# Substitutions in a nanobody against a BrnT family toxin

The target is a BrnT family toxin from Acidobacteriaceae, or possibly one domain of it.

Target sequence: MFDWDEANISHIARHDITPEEAEHVLLNDPLELMVQIHGDEERVLHVGATKALRYLVVLTTWREERLRVVTAYEAPRALRLKYIQGQRRQ

The site spans helical residues such as Leu27 and Tyr83, strand residues such as Leu31, Glu32 and Trp62, and loop residues such as Asp29 and Glu65. The binder is a 126-residue nanobody with three binding loops, CDR1 to CDR3.

Starting binder: QVQLQESGGGLVMTGGSLRLSCAVSGRSYSLSRMAWFRQAPGKEREFVSGMNGLSGKTYSADSVKDRFTISRDKTKNTVYLQMNSLKPEDTAVYYCAAARYYNGFGYGDPNLYDYWGQGTQVTVSS

Predicted structure:
Amino acid sequence: MFDWDEANISHIARHDITPEEAEHVLLNDPLELMVQIHGDEERVLHVGATKALRYLVVLTTWREERLRVVTAYEAPRALRLKYIQGQRRQ
Amino acid sequence: QVQLQESGGGLVMTGGSLRLSCAVSGRSYSLSRMAWFRQAPGKEREFVSGMNGLSGKTYSADSVKDRFTISRDKTKNTVYLQMNSLKPEDTAVYYCAAARYYNGFGYGDPNLYDYWGQGTQVTVSS
């Protein structure tokens, strides 16, 4: 269950990213790169692709049983390549 | 914290079926990966089947993909392994494992799982 409100929707819209695009990345085998600790909050950074093959970074945190997108932006080239190479499924 | 407890192991004849259960307690909604591993005597622990915690998509090792199915009942916080067409080479201790954060690709690296059950013995006889 995703946690969307006007704040995070408008935040990622600054990067021309929709909630549907961010959700697609999260639901389609993203690469989980790191855990960021911010106070008592754990944030997980994901790299993945939208249906249209835009490569995104999506940063998330759990708010109770809801998954919140904290931010999302176009993946830097190095991360995009790392994700593409990992998709070969060893 | 998260705790895992397997059950449902036992003795079964070749060609038989068995369903393993893994009861999950604690903050199960934040688990990114859930998996079954097995370890036969004198062998290394090997991946059997795994599930993405968010999407529910599953993946199984080639040796079991037509015979074993991982599933989850969210209401019961329980992960299952349905094992069909069992063979003597399936004899092993079966472990349930979970990760809050996997930090890798796929499901098969046991070093990337944070939580482990204590295991349940499955013995397949001729």
């Amino acid at each position: 269950m995703f946690d969307w409100d006007e704040a995070n929707i408008s935040h990622i819209a600054r990067h021309d990213i929709t909630p549907e695009e961010a959700e697609h990345v999260l639901l389609n085998d993203p690469l989980e790169l790191m855990v960021q600790i911010h106070g008592d909050e754990e944030r997980v950074l994901h790299v993945g692709a939208t249906k249209a093959l835009r490569y995104l970074v999506v940063l998330t945190t759990w708010r109770e049983e809801r998954l919140r997108v904290v931010t999302a932006y176009e993946a830097p080239r190095a991360l995009r390549l790392k994700y593409i190479q990992g998709q070969r499924r060893q | 914290q998260v705790q895992l407890q397997e059950s449902g192991g036992g003795l079964v004849m070749t060609g038989g079926s068995l369903r393993l259960s893994c009861a999950v307690s604690g903050r199960s909604y934040s688990l990114s990966r859930m998996a079954w591993f097995r370890q036969a005597p004198g062998k290394e622990r090997e991946f059997v089947s795994g599930m993405n915690g968010l999407s529910g998509k599953t993946y199984s090792a080639d040796s079991v993909k037509d015979r074993f199915t991982i599933s989850r009942d969210k209401t019961k916080n329980t992960v299952y392994l349905q094992m069909n067409s069992l063979k003597p080479e399936d004899t092993a201790v079966y472990y349930c494992a979970a990760a809050r954060y996997y930090n890798g690709f796929g499901y098969g690296d046991p070093n990337l799982y944070d939580y482990w059950g204590q295991g349940t013995q499955v013995t397949v006889s001729s």

Numbering runs sequentially along each chain and follows no antibody scheme. Every structure and binding outcome here is computed, and none is measured. Each variant is built on and compared with the incumbent, the best design so far.

## F105G

I'm worried F105G might wreck binding. Should I be?

Prediction: Yes, binding becomes far worse. In CDR3, Phe105 rests against the target's Leu31, Tyr83 and Gly86, whereas glycine only grazes Gln90. New polar bonds to the target's Asp29 and Glu32 form elsewhere, but apparently cannot make up for a ring covering a hydrophobic patch.

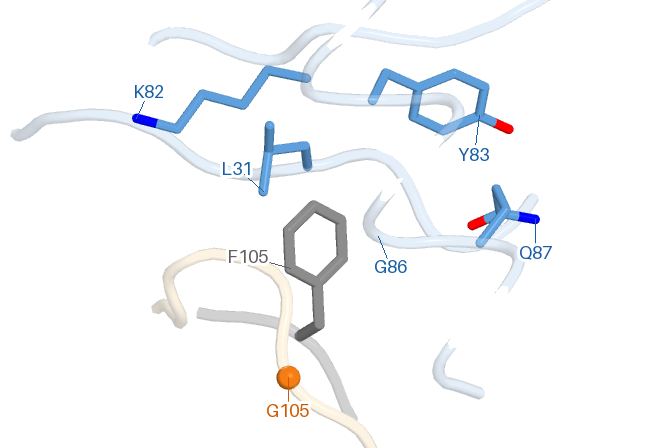
F105G near the target's Leu31, Tyr83 and Gly86, with the old side chain gray, the new one orange and target residues blue. Only one of the repeated predictions is pictured each time, with dashes for its possible hydrogen bonds; a bond that most other predictions lack is treated as absent in the text.

## S32R

Should S32R be considered a gain-of-binding variant?

Prediction: No, it loses binding. Ser32 in CDR1 hydrogen-bonds to the target's Glu32. Arginine makes this a salt bridge and also reaches the target's His46, but the binder's Tyr101 stops packing against Glu32. The longer side chain may crowd a spot that suits a small polar group.

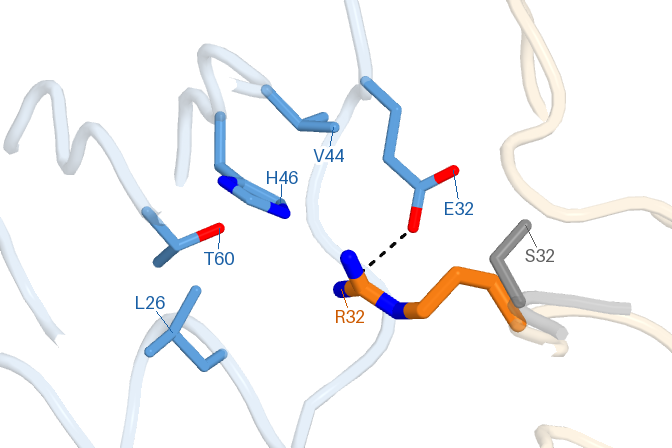
S32R with the target's Glu32, Val44 and His46.

## Y101K

Does Y101K do anything to binding at all?

Prediction: Yes, it weakens it greatly. Tyr101 in CDR3 lies across the target's Glu32, Leu33, Met34, Val35 and Val44, hydrogen-bonding to the backbone of Leu33 and Met34. Lysine keeps only Val35, and the binder's Tyr102 loses a bond to Glu32. A flexible, charged chain is probably a poor replacement for a broad ring on this strand.

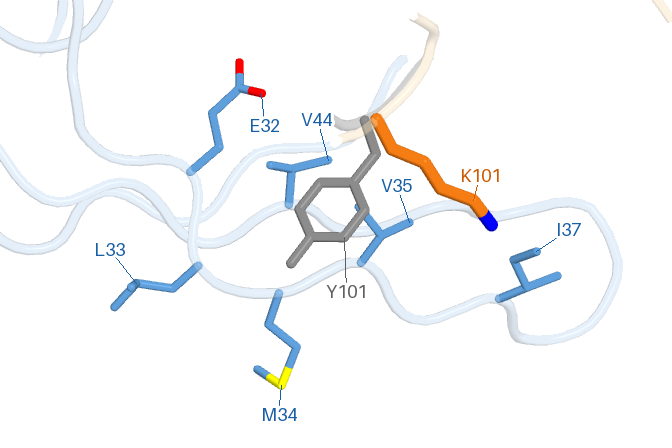
Y101K against the target's Glu32 through Val35 and Val44.

## S30E

Should I worry that S30E might wreck binding?

Prediction: No, it should enhance it. Serine and glutamate at this CDR1 position both pack against the target's Trp62. The gains lie elsewhere: the binder's Arg33 hydrogen-bonds to the backbone of Pro30, Asn52 bonds to Asp29, and Leu54 meets Phe2. Glutamate may help the loops settle, though its own contact does not explain the improvement. S30E is carried forward in the new incumbent.

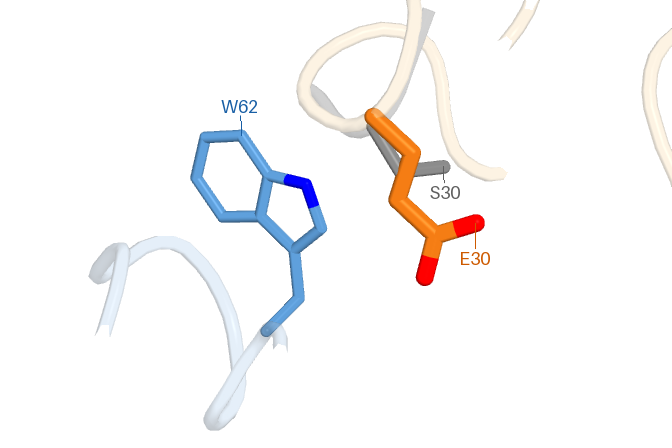
S30E beside the target's Trp62.

## Y29R

Does Y29R count as a gain-of-binding variant?

Prediction: No, it loses a great deal of binding. Tyr29 in CDR1 packs against the target's Trp62, Glu64 and Glu65. Arginine keeps a hydrogen bond to the Glu64 backbone and adds a salt bridge to Glu65, but no longer packs on Glu64. The binder's Arg33, Leu54 and Asn103 also lose contacts. An aromatic ring beside Trp62 seems worth more than an added charge pair.

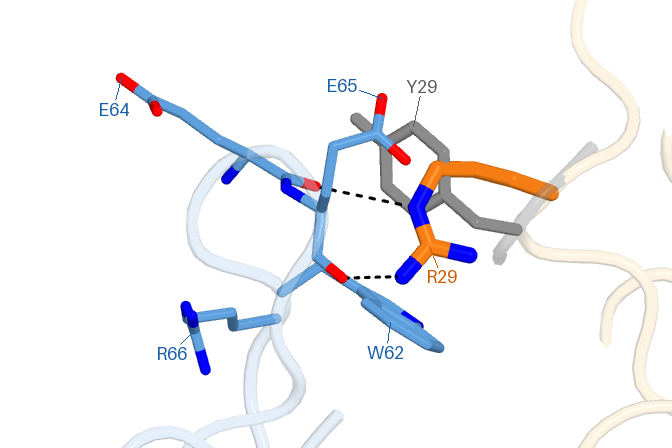
Y29R with the target's Trp62, Glu64 and Glu65.

## S55P

Does S55P have any effect on binding?

Prediction: Yes, it weakens it sharply. Ser55 in CDR2 sits against the target's Leu27, while proline touches Met1 instead. The binder's Arg33 gains a salt bridge to Glu32, but Asn52, Asn103 and Gly106 lose contacts. Proline removes the hydroxyl and restricts the backbone, which may reshape the loop.

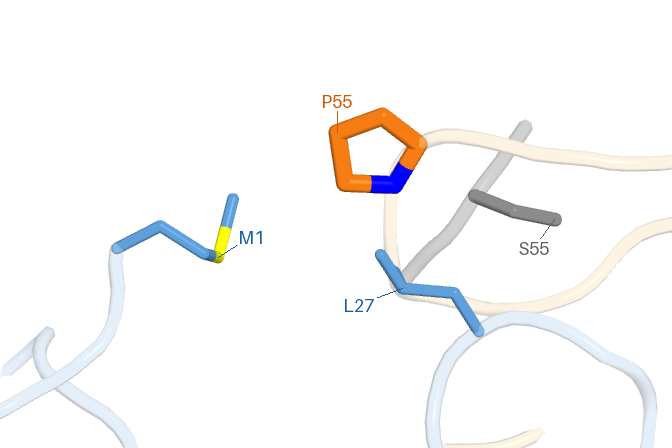
S55P with the target's Met1 and Leu27.

## S55A

I'm concerned S55A could ruin binding. Should I be?

Prediction: Yes, binding is expected to worsen. Alanine keeps serine's contact with the target's Leu27, and the only loss is a distant backbone bond from the binder's Gly106 to Gln90. The local contacts do not explain the drop. Since alanine and proline both lack the hydroxyl, that group may help support CDR2.

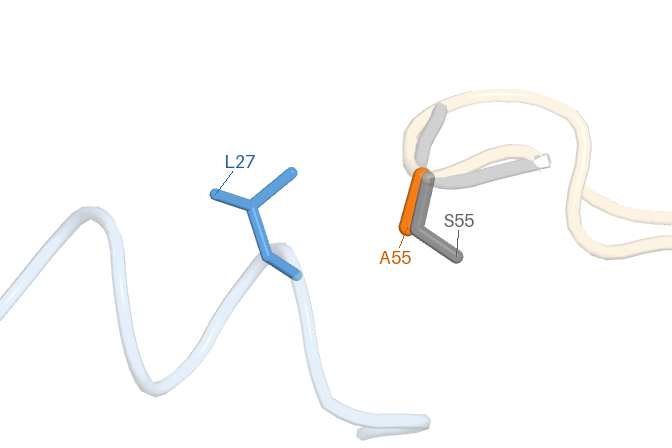
S55A beside the target's Leu27.

## R33S

Should R33S be considered a gain-of-binding variant?

Prediction: No, binding is far worse. In the incumbent, Arg33 of CDR1 hydrogen-bonds to the backbone of the target's Pro30. With serine, the nanobody cannot be placed reliably on the target, so there are no new contacts to interpret. Arginine's reach and positive charge may matter near the target's acidic Asp29 and Glu32.

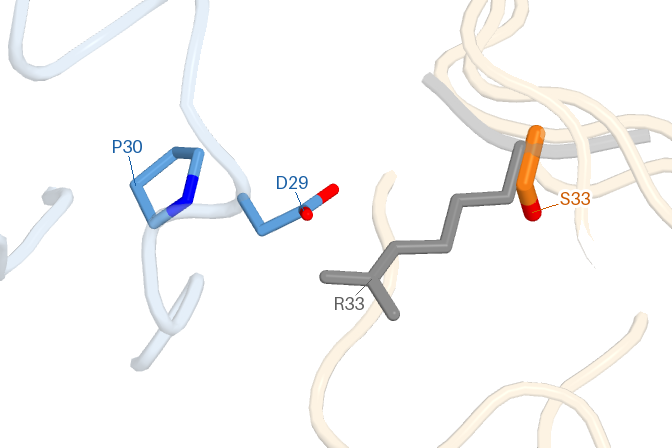
R33S with the target's Asp29 and Pro30.

## Y107D

Does Y107D change binding at all?

Prediction: Yes, it weakens it severely. Tyr107 in CDR3 both packs against and hydrogen-bonds to the target's Asp29. Aspartate finds no lasting partner, and the binder's Asn52 lets go of Asp29 too, while Arg33 shifts from Pro30 to Glu32. Losing the ring and placing one negative charge near another probably both contribute.

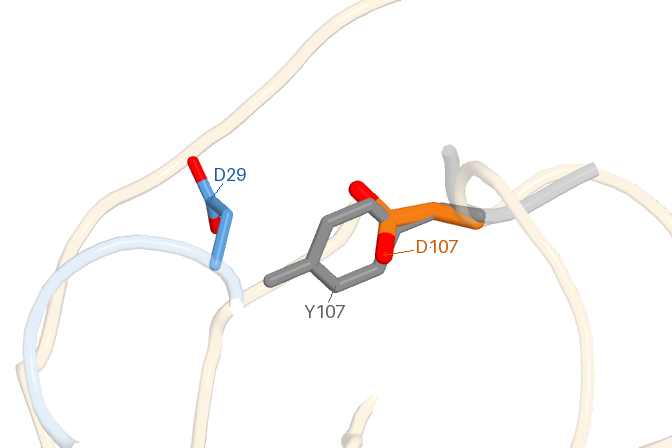
Y107D near the target's Asp29.

## Y101K with Glu30 in place

Should I fear that Y101K wrecks binding in this background?

Prediction: Yes, binding again becomes far worse. Here Tyr101 packs against the target's Glu32 and Val44, and lysine retains only Glu32. The binder's Ser32 also loses its hydrogen bond to that glutamate. The same result in both backgrounds suggests that the ring matters more than a charge complementary to the target's.

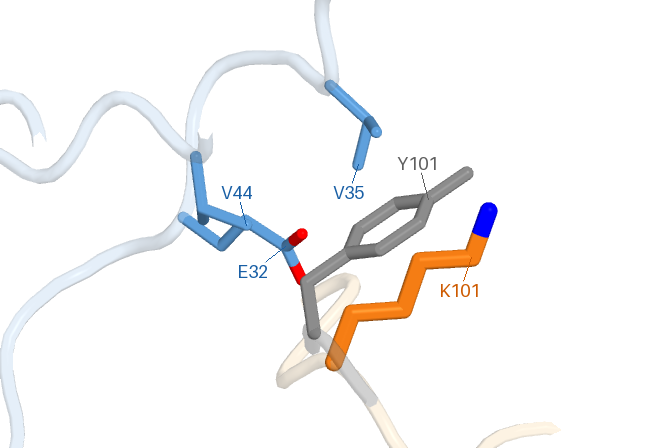
Y101K with the target's Glu32, Val35 and Val44.

## R100I

Is R100I a gain-of-binding variant?

Prediction: No, it loses binding heavily. Arg100 in CDR3 forms a salt bridge with the target's Glu42. Isoleucine, shorter and uncharged, merely brushes Glu32, and the binder's Tyr59 and Gly106 lose contacts as well. This charge pair appears to help anchor the loop.

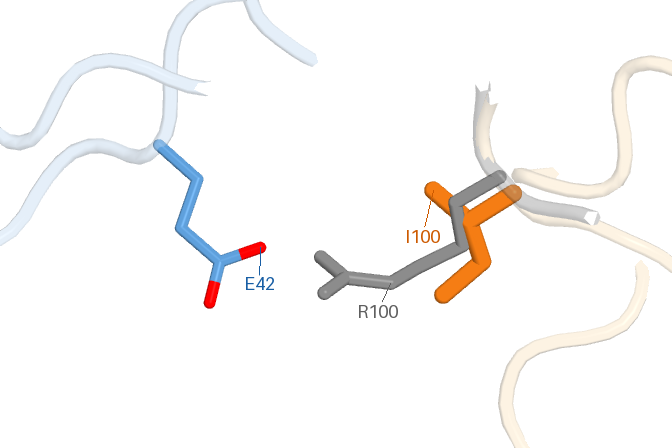
R100I near the target's Glu42.

## N103L

Does N103L do anything to binding?

Prediction: Not really, it is about neutral. Asn103 in CDR3 makes a backbone-to-backbone hydrogen bond with the target's Glu32 and packs against Leu33. Leucine packs against Glu32 and Met34 instead. The binder's Tyr101 picks up Glu42, while Arg33, Asn52 and Leu54 each lose a contact. Gains and losses seem to cancel, and the incumbent keeps asparagine.

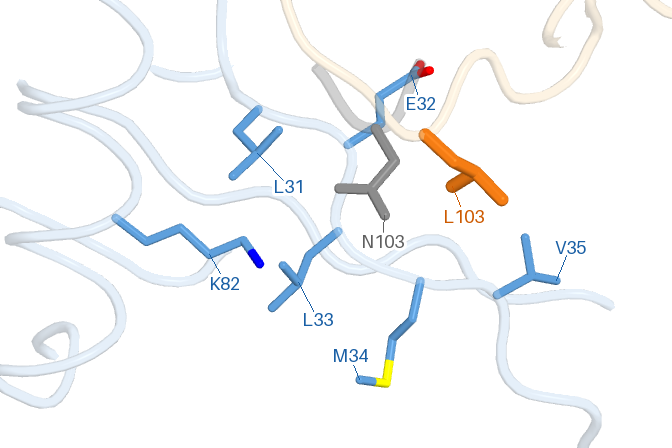
N103L along the target's Leu31 through Val35.

## Y102R

I'm worried Y102R might damage binding. Should I be?

Prediction: Yes, binding should worsen. Tyr102 in CDR3 uses its backbone to hydrogen-bond with the target's Glu32. Arginine keeps one such bond and adds a salt bridge to Asp29, but gives up the backbone-to-backbone pairing. The binder's Tyr59 also leaves Asp29, so the new charge pair may come at the expense of existing contacts.

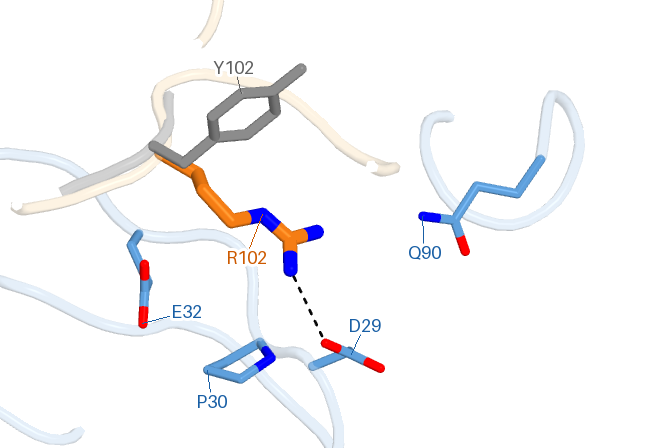
Y102R with the target's Asp29, Pro30 and Glu32.

## G104S

Should G104S be considered a gain-of-binding variant?

Prediction: No, it loses binding. Gly104 in CDR3 only skims the target's Leu31, and serine does the same. The binder's Arg33, Asn52 and Leu54 lose their contacts with Pro30, Asp29 and Phe2. The contacts give no firm explanation, though a hydroxyl without a partner may be unwelcome beside leucine.

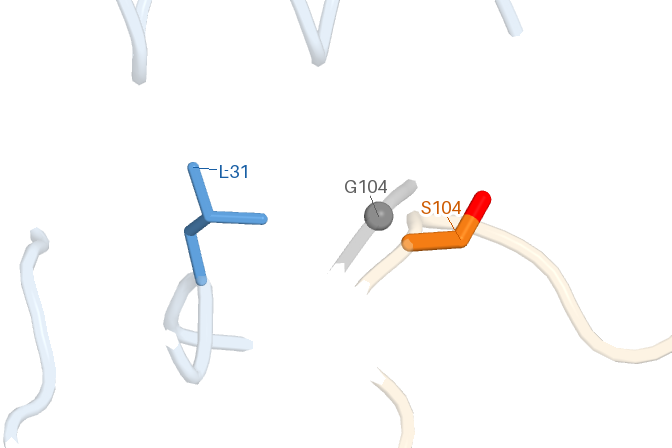
G104S beside the target's Leu31.

## G104A

Does G104A do anything to binding at all?

Prediction: Yes, it strengthens it. Alanine lightly touches the target's Glu32 as well as the Leu31 that glycine skims. The binder loses the same three contacts as with serine, so those losses cannot account for the opposite outcomes. A methyl group may steady CDR3 without bringing a polar group to Leu31. G104A joins S30E in the new incumbent.

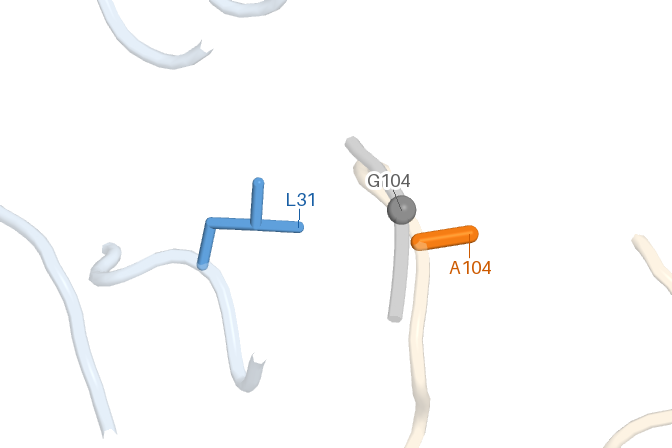
G104A beside the target's Leu31.

## G106R

Should I worry that G106R might wreck binding?

Prediction: Yes, binding is far worse. Gly106 in CDR3 makes only glancing contact with the target's Gln90, yet arginine leaves the complex without a dependable modelled arrangement. The loop may need glycine's small size or backbone freedom next to Phe105.

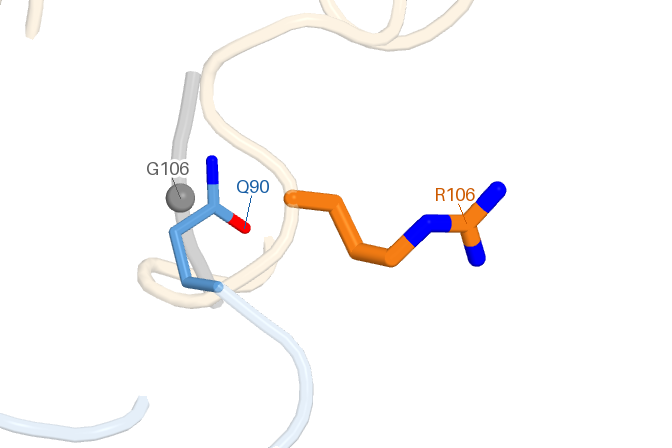
G106R near the target's Gln90.

## The final design

The best design is S30E + G104A. It is predicted to bind far better than the starting nanobody, with a confidently modelled interface.

Final binder: QVQLQESGGGLVMTGGSLRLSCAVSGRSYELSRMAWFRQAPGKEREFVSGMNGLSGKTYSADSVKDRFTISRDKTKNTVYLQMNSLKPEDTAVYYCAAARYYNAFGYGDPNLYDYWGQGTQVTVSS

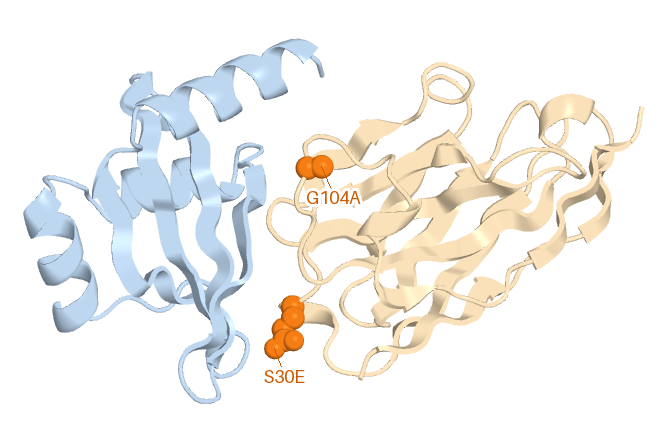
The final complex, with the target pale blue, the binder pale orange and the side chains changed by S30E + G104A as orange spheres.

## What does this target want from a binder?

The predictions favor aromatic rings at the main packing sites: binder Phe105 against the target's Leu31 and Tyr83, Tyr101 on the strand bearing Glu32 and Val35, and Tyr29 beside Trp62. The binder's Leu54, never varied, covers the target's Leu26, Leu27 and Leu67.

Among polar contacts, they favor binder Arg100 paired with the target's Glu42, and both a small Ser32 and the backbone of Tyr102 bonded to the target's Glu32. Binder Arg33, Ser55, Gly106 and Tyr107 are also best kept. Glutamate is preferred at binder position 30 and a small nonpolar alanine at 104, while 103 tolerates asparagine or leucine.

The predictions argue against proline at binder position 55, negative charge at 107 and bulk at 106. They also discourage chasing the target's acidic residues with extra positive charge: arginine at binder positions 29, 32 and 102 forms a new salt bridge each time, yet each variant is predicted to bind less well.